# Editing a minibinder against a Thermodesulfobacteriota protein

The target is a cytoplasmic protein from Thermodesulfobacteriota, or possibly one domain of it.

Target sequence: MKKNRTAIFAFKGNPICFVHVLLNAIDLHEKKAEVKIILEGEATKLIAELRKSEHSLHVLYEKAKELNLIDAVCRACAMKMGVLEVAETEGFRIADDMKGHAGMAPYLAQGYEIITL

Starting binder sequence: SFRDRLYDLVERMIEAALKKGLKDPDEVMLVLISLAFFLRELARSPNDPEPVARVKRAIRRFIRAVRETAPGEDPFIREEIRELEELLERLN

This is the structural model for those sequences.
């Protein structure tokens, strides 16, 4: 029986793109699929924006955190975007296994299908 | 719990959006998407009547405000509002 495992690597910092990451991750979770979100590139800066209670995506962001869907934040990308301390304060795992970046290889090794958004 | 926090979070989001003036159709769309998610969350289980009634009033106020703006003329925004109004009617 095939396990449905999806690792969503989010690169884009545009909230219009990121809302679909959140919606799909929550939907997959509700349908009993294994799903992880990995924050990379400009998407890492969204944690500083979305943690604000007045942000339009805050409710969805908090749901994803409640369900533990955000698996890692890329260290190098978070440093570049000035949000590493925010990521640590939020309690996210900071990934740096690929020369300071969050690599896809550990997820592939665990049978995850990689989707980039 | 996440559900107990939802009522306050939704009202804060609405108030912030109204304060900004509803000029950006992307921001209006994000708020509408988040409100639909919230209403679907409430529909999953029994609700506390008073907080639900209060937040439904806030959402209806937001919808009226959007309709008075240029983004409110956008066909995608109008469709999202129609779906949101259906969710409001079925809640409770």
């Amino acid at each position: 029986m095939k396990k449905n495992r999806t690792a969503i690597f989010a690169f884009k910092g545009n909230p219009i793109c990121f809302v679909h990451v959140l919606l799909n991750a929550i939907d997959l979770h509700e349908k009993k699929a294994e799903v992880k979100i990995i924050l990379e590139g400009e998407a890492t800066k969204l944690i500083a924006e979305l943690r604000k209670s007045e942000h339009s995506l805050h409710v969805l962001y908090e749901k994803a955190k409640e369900l533990n869907l955000i698996d890692a934040v890329c260290r190098a990308c978070a440093m570049k975007m000035g949000v590493l301390e925010v990521a640590e304060t939020e309690g996210f795992r900071i990934a740096d296994d690929m020369k300071g970046h969050a690599g896809m290889a550990p997820y592939l090794a665990q049978g995850y299908e990689i989707i980039t958004l | 719990s996440f559900r107990d926090r939802l009522y306050d979070l939704v009202e804060r989001m609405i108030e912030a959006a109204l304060k900004k003036g509803l000029k950006d159709p992307d921001e209006v769309m994000l708020v509408l998407i988040s409100l639909a998610f919230f209403l679907r969350e409430l529909a999953r289980s029994p609700n506390d009547p008073e907080p639900v009634a209060r937040v439904k009033r806030a959402i209806r106020r937001f919808i009226r405000a959007v309709r008075e703006t240029a983004p409110g003329e956008d066909p995608f925004i109008r469709e999202e509002i129609r779906e949101l109004e259906e969710l409001l009617e079925r809640l409770n």

All structures and binding changes described here are predictions from a computational model, not measurements.

## Candidate 1

The edit is A to S at position 16, in the binder's first helix, where the alanine rests against E54 in a target loop. Predicted binding is unchanged, and the starting sequence remains the best design so far. Serine touches the same residue, and its hydroxyl finds no hydrogen bond to the target.

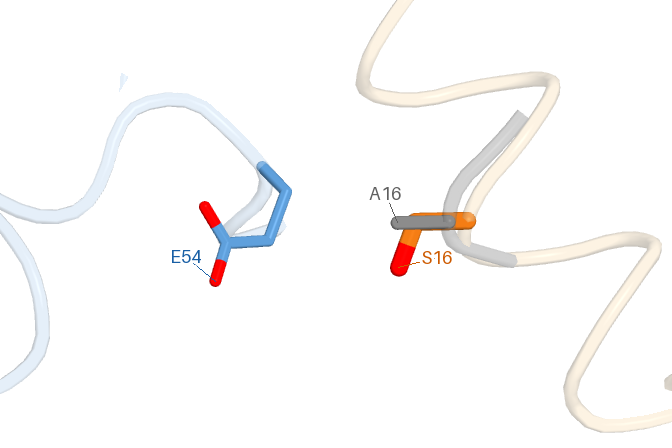
A to S at binder position 16 beside target E54, with the old side chain in gray, the new one in orange and the target in blue. The close-ups each come from a single predicted structure, whose polar contacts are dashed; the description keeps to bonds found in a majority of the models.

## Candidate 2

Earlier in that helix, L6 contacts target V59, and the edit is L to M at position 6. This candidate is predicted to bind more tightly and becomes the best design so far.

M6 keeps V59 and also reaches target E62. Binder R5 gains a salt bridge to target E66, while binder L9 loosens against target H58. The longer, more flexible methionine probably follows the surface of the target helix better than leucine.

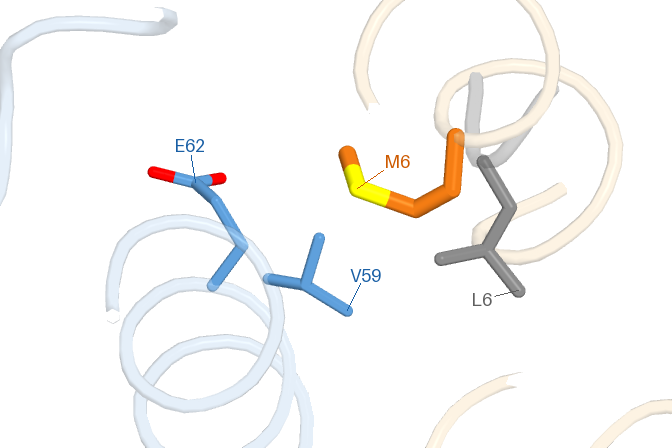
L to M at binder position 6, with target V59 and E62.

## Candidate 3

With M6 in place, binder L9 only grazes target S53 and H58. The edit is L to N at position 9. The candidate comes out ahead in the prediction, so N9 joins M6 in the best design so far.

Asparagine sits against both target residues and hydrogen bonds to H58. Binder M6, M13 and F38 also gain contacts with target H58, H55 and V59, respectively. A compact amide seems to suit these polar neighbors better than leucine, whose side chain cannot form hydrogen bonds.

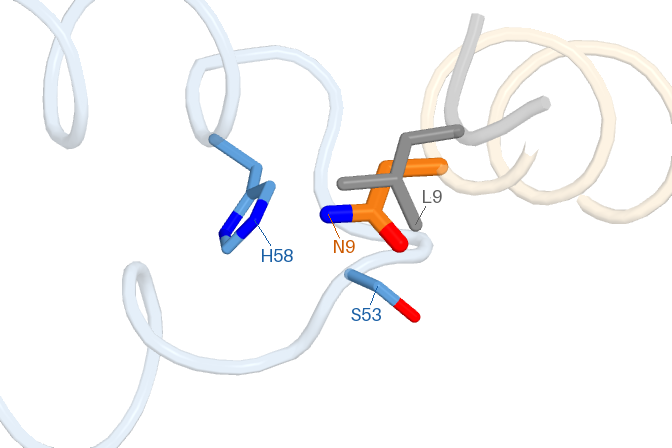
L to N at binder position 9, with target S53 and H58.

## Candidate 4

The edit A to S at position 16 returns, now alongside M6 and N9, with the alanine still touching target E54. The candidate scores about level with the best design so far, and A16 stays. Serine again simply reproduces the alanine's contact.

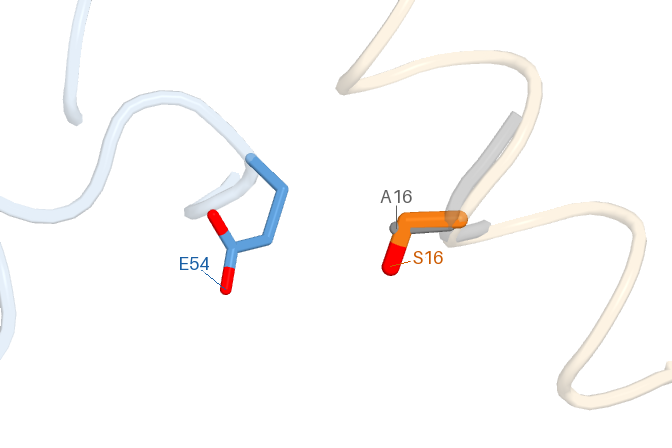
A to S at binder position 16, with target E54.

## Candidate 5

In the binder's fourth helix, I77 has no lasting contact with the target. The edit is I to V at position 77. Predicted binding holds steady, and the edit is not kept. Valine is also away from the interface, which probably explains why losing a carbon matters so little.

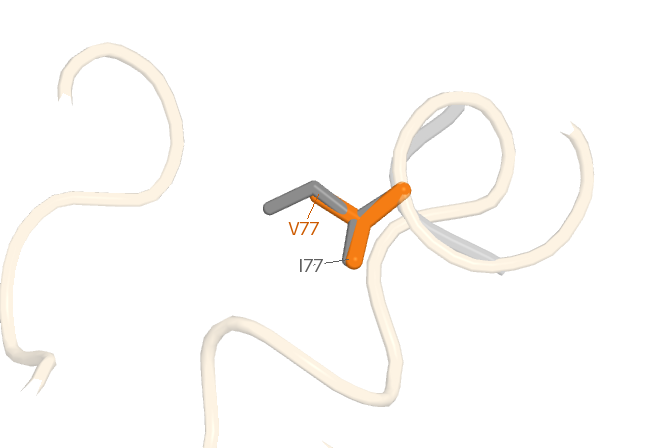
I to V at binder position 77, with no target residue near enough to show.

## Candidate 6

The edit is E to P at position 11, in the binder's first helix, where the glutamate makes no regular contact with the target. Predicted binding is improved, and the best design so far now carries M6, N9 and P11.

Proline does not engage the target either. Binder M13 gains contact with target V59, while binder R5 loses its salt bridge to target E66 and binder R12 its hydrogen bond to target S53. These contacts do not clearly explain the gain. Proline usually disrupts a helix and might reposition this one, but that is conjecture.

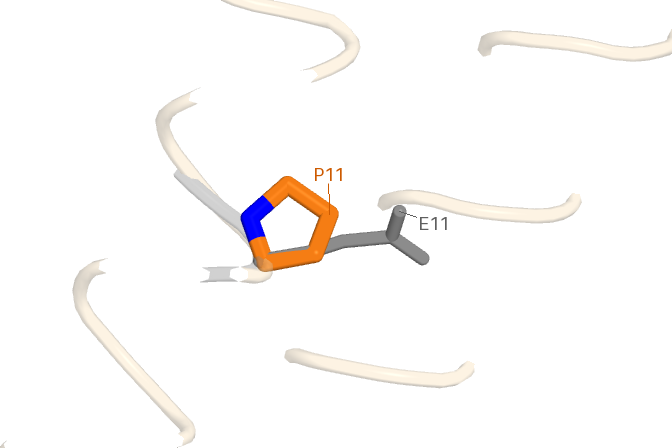
E to P at binder position 11, with no target residue close enough to draw.

## Candidate 7

The binder ends in a loop, where N92 has no steady partner on the target. The edit is N to D at position 92. The model finds this candidate about as likely to bind as the best design so far, so N92 remains. The added negative charge likewise finds no partner.

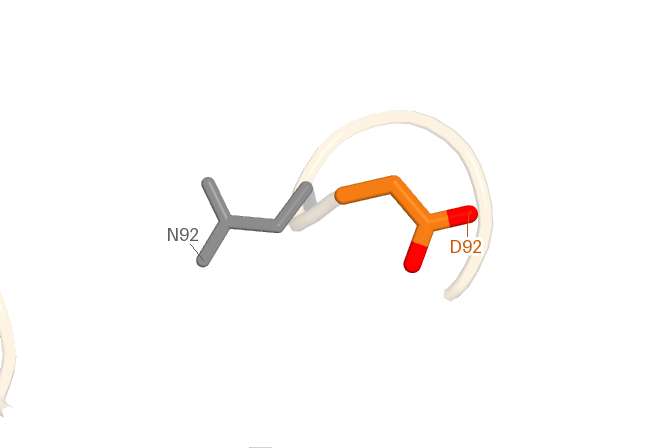
N to D at binder position 92, with no target residue in drawing range.

## Candidate 8

In the binder's second helix, I33 lies against target L23. The edit is I to V at position 33. Predicted binding is essentially the same, and I33 is retained. Valine still reaches L23, suggesting that a slightly smaller hydrophobic group is enough. A salt bridge from binder R44 to target E30, present in the starting design, reappears without evident benefit.

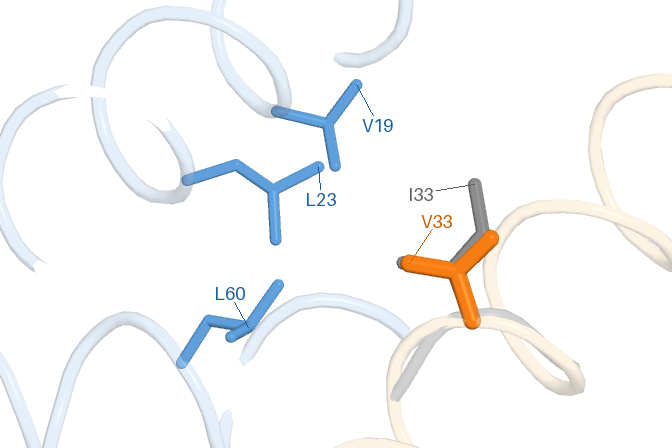
I to V at binder position 33, with target V19, L23 and L60.

## Candidate 9

The edit is once more A to S at position 16, next to target E54, this time with P11 present. The prediction shows no real difference, and the edit is set aside. S16 touches E54, as does binder M13 now. In each background, alanine and serine appear interchangeable.

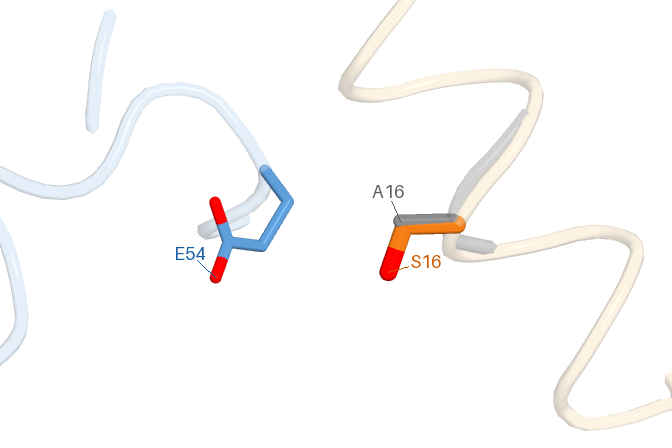
A to S at binder position 16, shown beside target E54.

## Candidate 10

M29, in the binder's second helix, does not consistently touch the target. The edit is M to W at position 29. The candidate comes out even in the prediction and is not adopted. The large indole reaches target I16, and the bridge from binder R44 to target E30 forms, but additional contacts need not improve predicted binding.

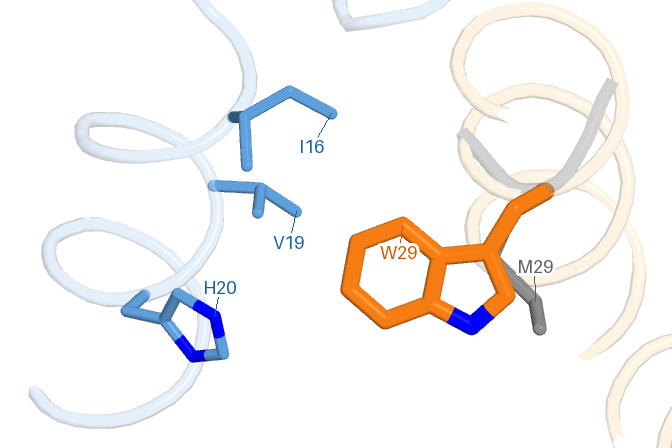
M to W at binder position 29, with target I16, V19 and H20.

## Candidate 11

Binder F37, also in the second helix, nestles among target I26, V59, L60 and K63. The edit is F to V at position 37. The candidate is predicted to bind more weakly, so F37 stays.

Of those partners, valine retains only L60, and neighboring binder F38 loses target V59. The aromatic ring apparently spans a broad, mostly hydrophobic patch that a short, branched side chain cannot cover.

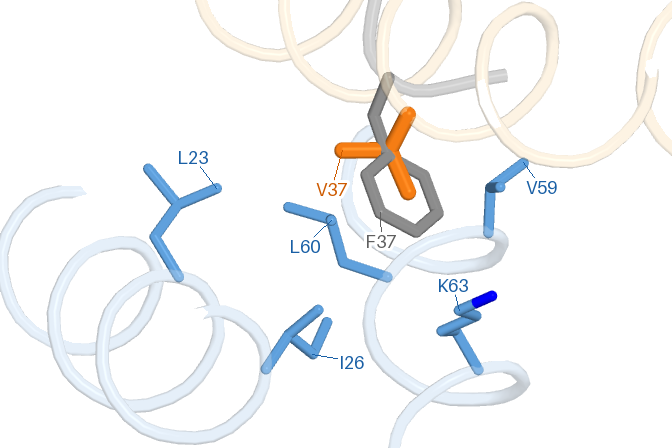
F to V at binder position 37, with target L23, I26, V59, L60 and K63.

## Candidate 12

The edit is N to Y at position 9, where the asparagine touches target S53 and hydrogen bonds to target H58. This candidate scores below the best design so far and is dropped.

Tyrosine keeps S53 but loses H58, hydrogen bond included, and binder M13 shifts from target V59 toward E54. Tyrosine can form hydrogen bonds, but its hydroxyl sits at the far end of a bulky ring. Together with the leucine result, this suggests that the site wants a polar group on a short side chain.

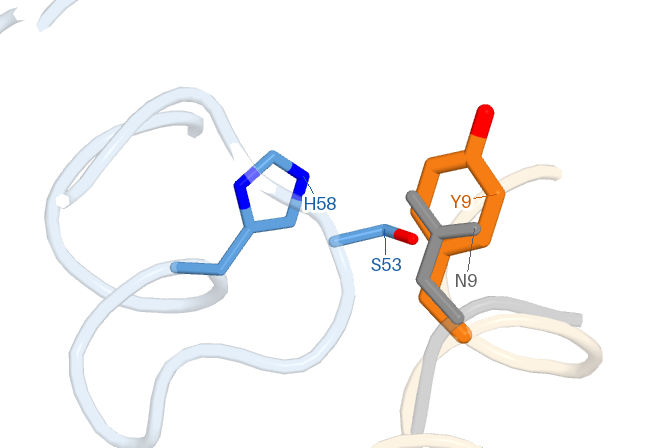
N to Y at binder position 9, with target S53 and H58.

## Candidate 13

In the second helix, binder F38 leans on target V59. The edit is F to V at position 38. By the model, the candidate is less likely to bind, and F38 is retained.

Valine still touches V59, but the binder's first helix loses contacts: M6 with target H58 and E62, and N9 with target S53. The ring may therefore help hold that helix in position, a role that its own target contact would not reveal.

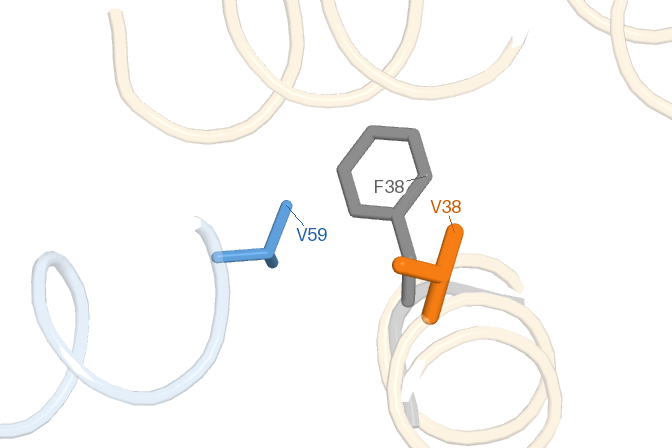
F to V at binder position 38, with target V59.

## Candidate 14

Binder M6 now lies across target H58, V59 and E62. The edit is M to V at position 6. Predicted binding is sharply reduced, and methionine stays.

Valine merely brushes V59. Binder F2 and R5 both lose target E62, although R5 finds a salt bridge to target E66, and binder N9 trades target S53 for V59. Reach probably matters here, since methionine outperforms both shorter, branched residues. Valine is also less favorable in a helix.

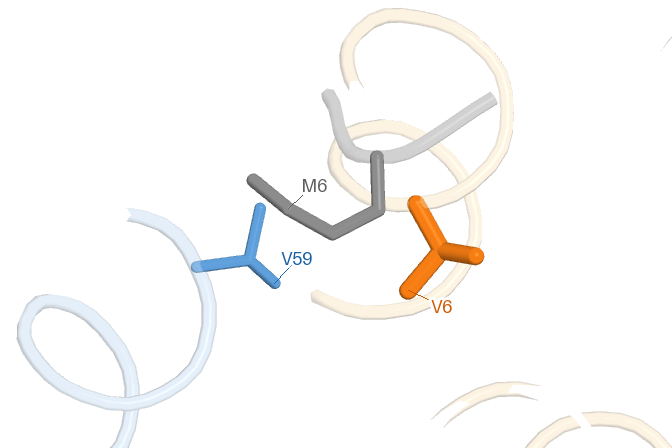
M to V at binder position 6, with target V59 and the old binder laid onto the new pose.

## Candidate 15

The edit is I to R at position 33, replacing the binder's hydrophobic partner for target L23. The candidate comes out behind in the prediction and is not carried forward. Arginine loses L23 and only skims target H20. Since valine is tolerated, the likely problem is placing a long, charged side chain against a nonpolar surface.

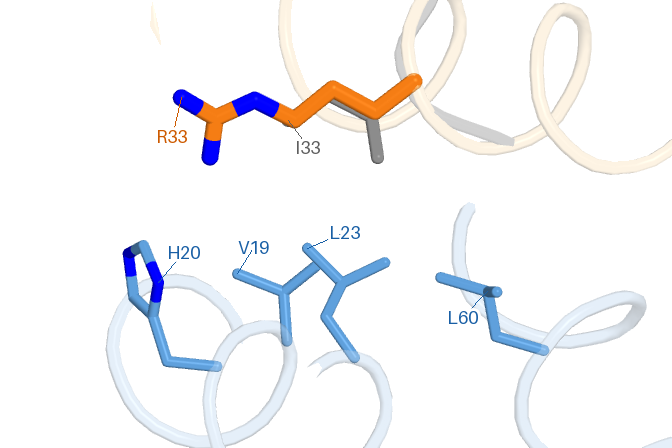
I to R at binder position 33, with target V19, H20, L23 and L60.

## Candidate 16

Near the start of the binder's first helix, R3 has no persistent target contact. The edit is R to M at position 3. Predicted binding is about the same, so R3 remains. Methionine also stays clear of the target, and a few contacts change elsewhere with no apparent net effect.

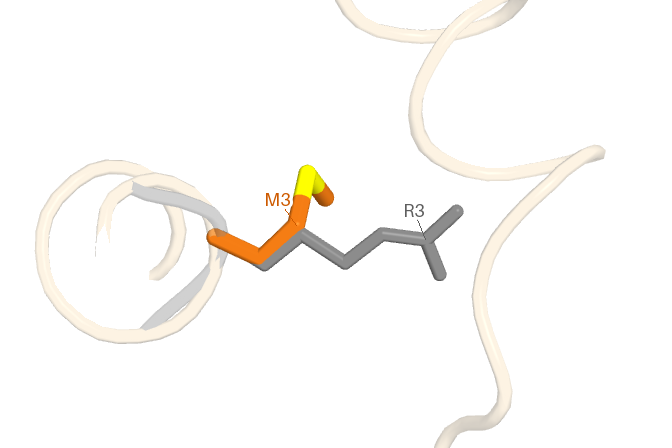
R to M at binder position 3, with no target residue near enough to appear.

## Candidate 17

Binder D26, in the second helix, touches target I16. The edit is D to H at position 26. The candidate scores on a par with the best design so far, which stands. Histidine keeps the contact, while binder L30 loses its own with I16. The negative charge seems dispensable, consistent with a nonpolar partner.

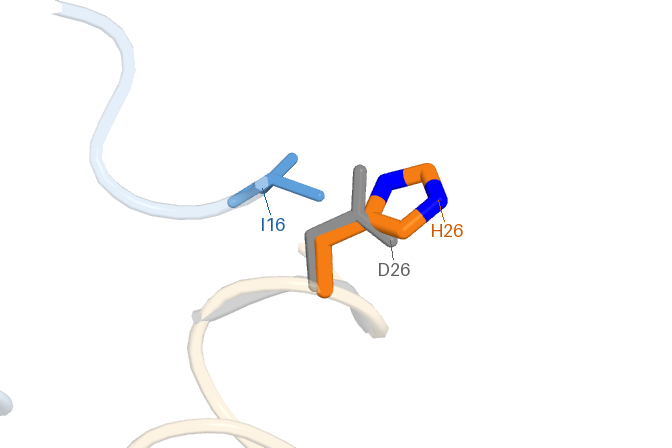
D to H at binder position 26, with target I16.

## Candidate 18

The edit is R to K at position 12, where the binder's arginine has only glancing contact with target S53 and E54. Predicted binding is unchanged, and R12 is kept. Lysine preserves the charge and settles against S53, but this closer contact appears to add little.

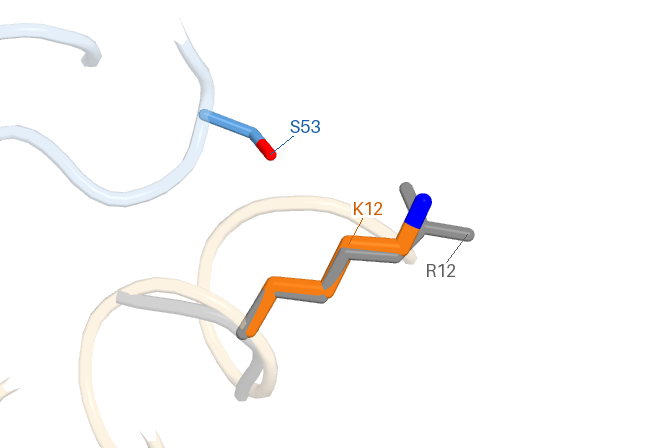
R to K at binder position 12, with target S53.

## Candidate 19

The edit is F to I at position 37, replacing the ring that contacts target I26, V59, L60 and K63. This candidate is predicted to bind much more weakly, and F37 stays.

Isoleucine keeps L60 and K63 but loses I26 and V59. Binder L30 also loses target P15, and binder F38 loses target V59. As with valine, hydrophobicity without the ring's breadth seems insufficient. The contacts do not explain why isoleucine fares worse than valine.

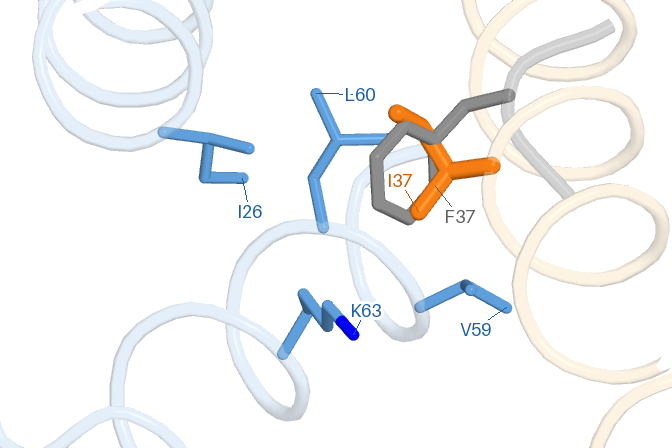
F to I at binder position 37, with target I26, V59, L60 and K63.

## The best design

The best design overall is candidate 6, which combines L to M at position 6, L to N at position 9 and E to P at position 11. It scores far above the starting design, and the model is confident in its interface.

Final binder sequence: SFRDRMYDNVPRMIEAALKKGLKDPDEVMLVLISLAFFLRELARSPNDPEPVARVKRAIRRFIRAVRETAPGEDPFIREEIRELEELLERLN

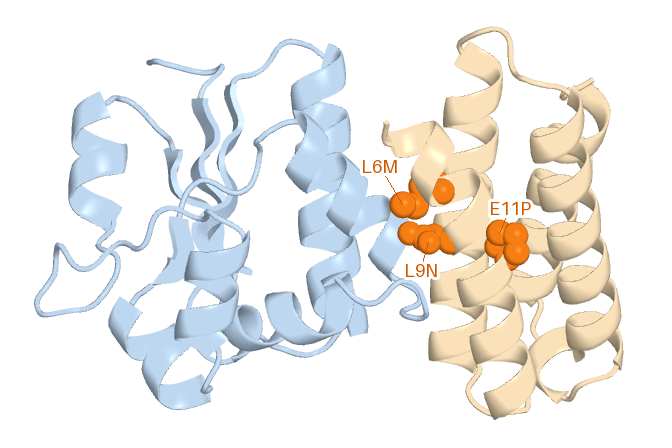
The final complex, with the target in pale blue, the binder in pale orange and the side chains that differ from the start as orange spheres.

## What this target wants from a binder

The predictions favor a binder whose first two helices converge around target V59. On the first, position 6 favors a long, flexible hydrophobic side chain, methionine, across target H58, V59 and E62. Position 9 favors a compact polar one, asparagine, hydrogen bonded to target H58. P11 is favored in this background, though its unexplained benefit makes it a poor general rule.

On the second helix, the predictions favor phenylalanine at position 37 to cover the target patch around I26, V59 and L60, and again at position 38 beside V59. Position 33 favors a modest hydrophobic residue, isoleucine or valine, against target L23. Binder F2, R5, M13, L30, S34 and E41 also line the modelled interface, but their preferences are untested.

The edits to avoid, by the model, are valine at position 6, leucine or tyrosine at 9, arginine at 33, valine or isoleucine at 37, and valine at 38. The substitutions tried at binder positions 3, 12, 16, 26, 29, 77 and 92 make little predicted difference.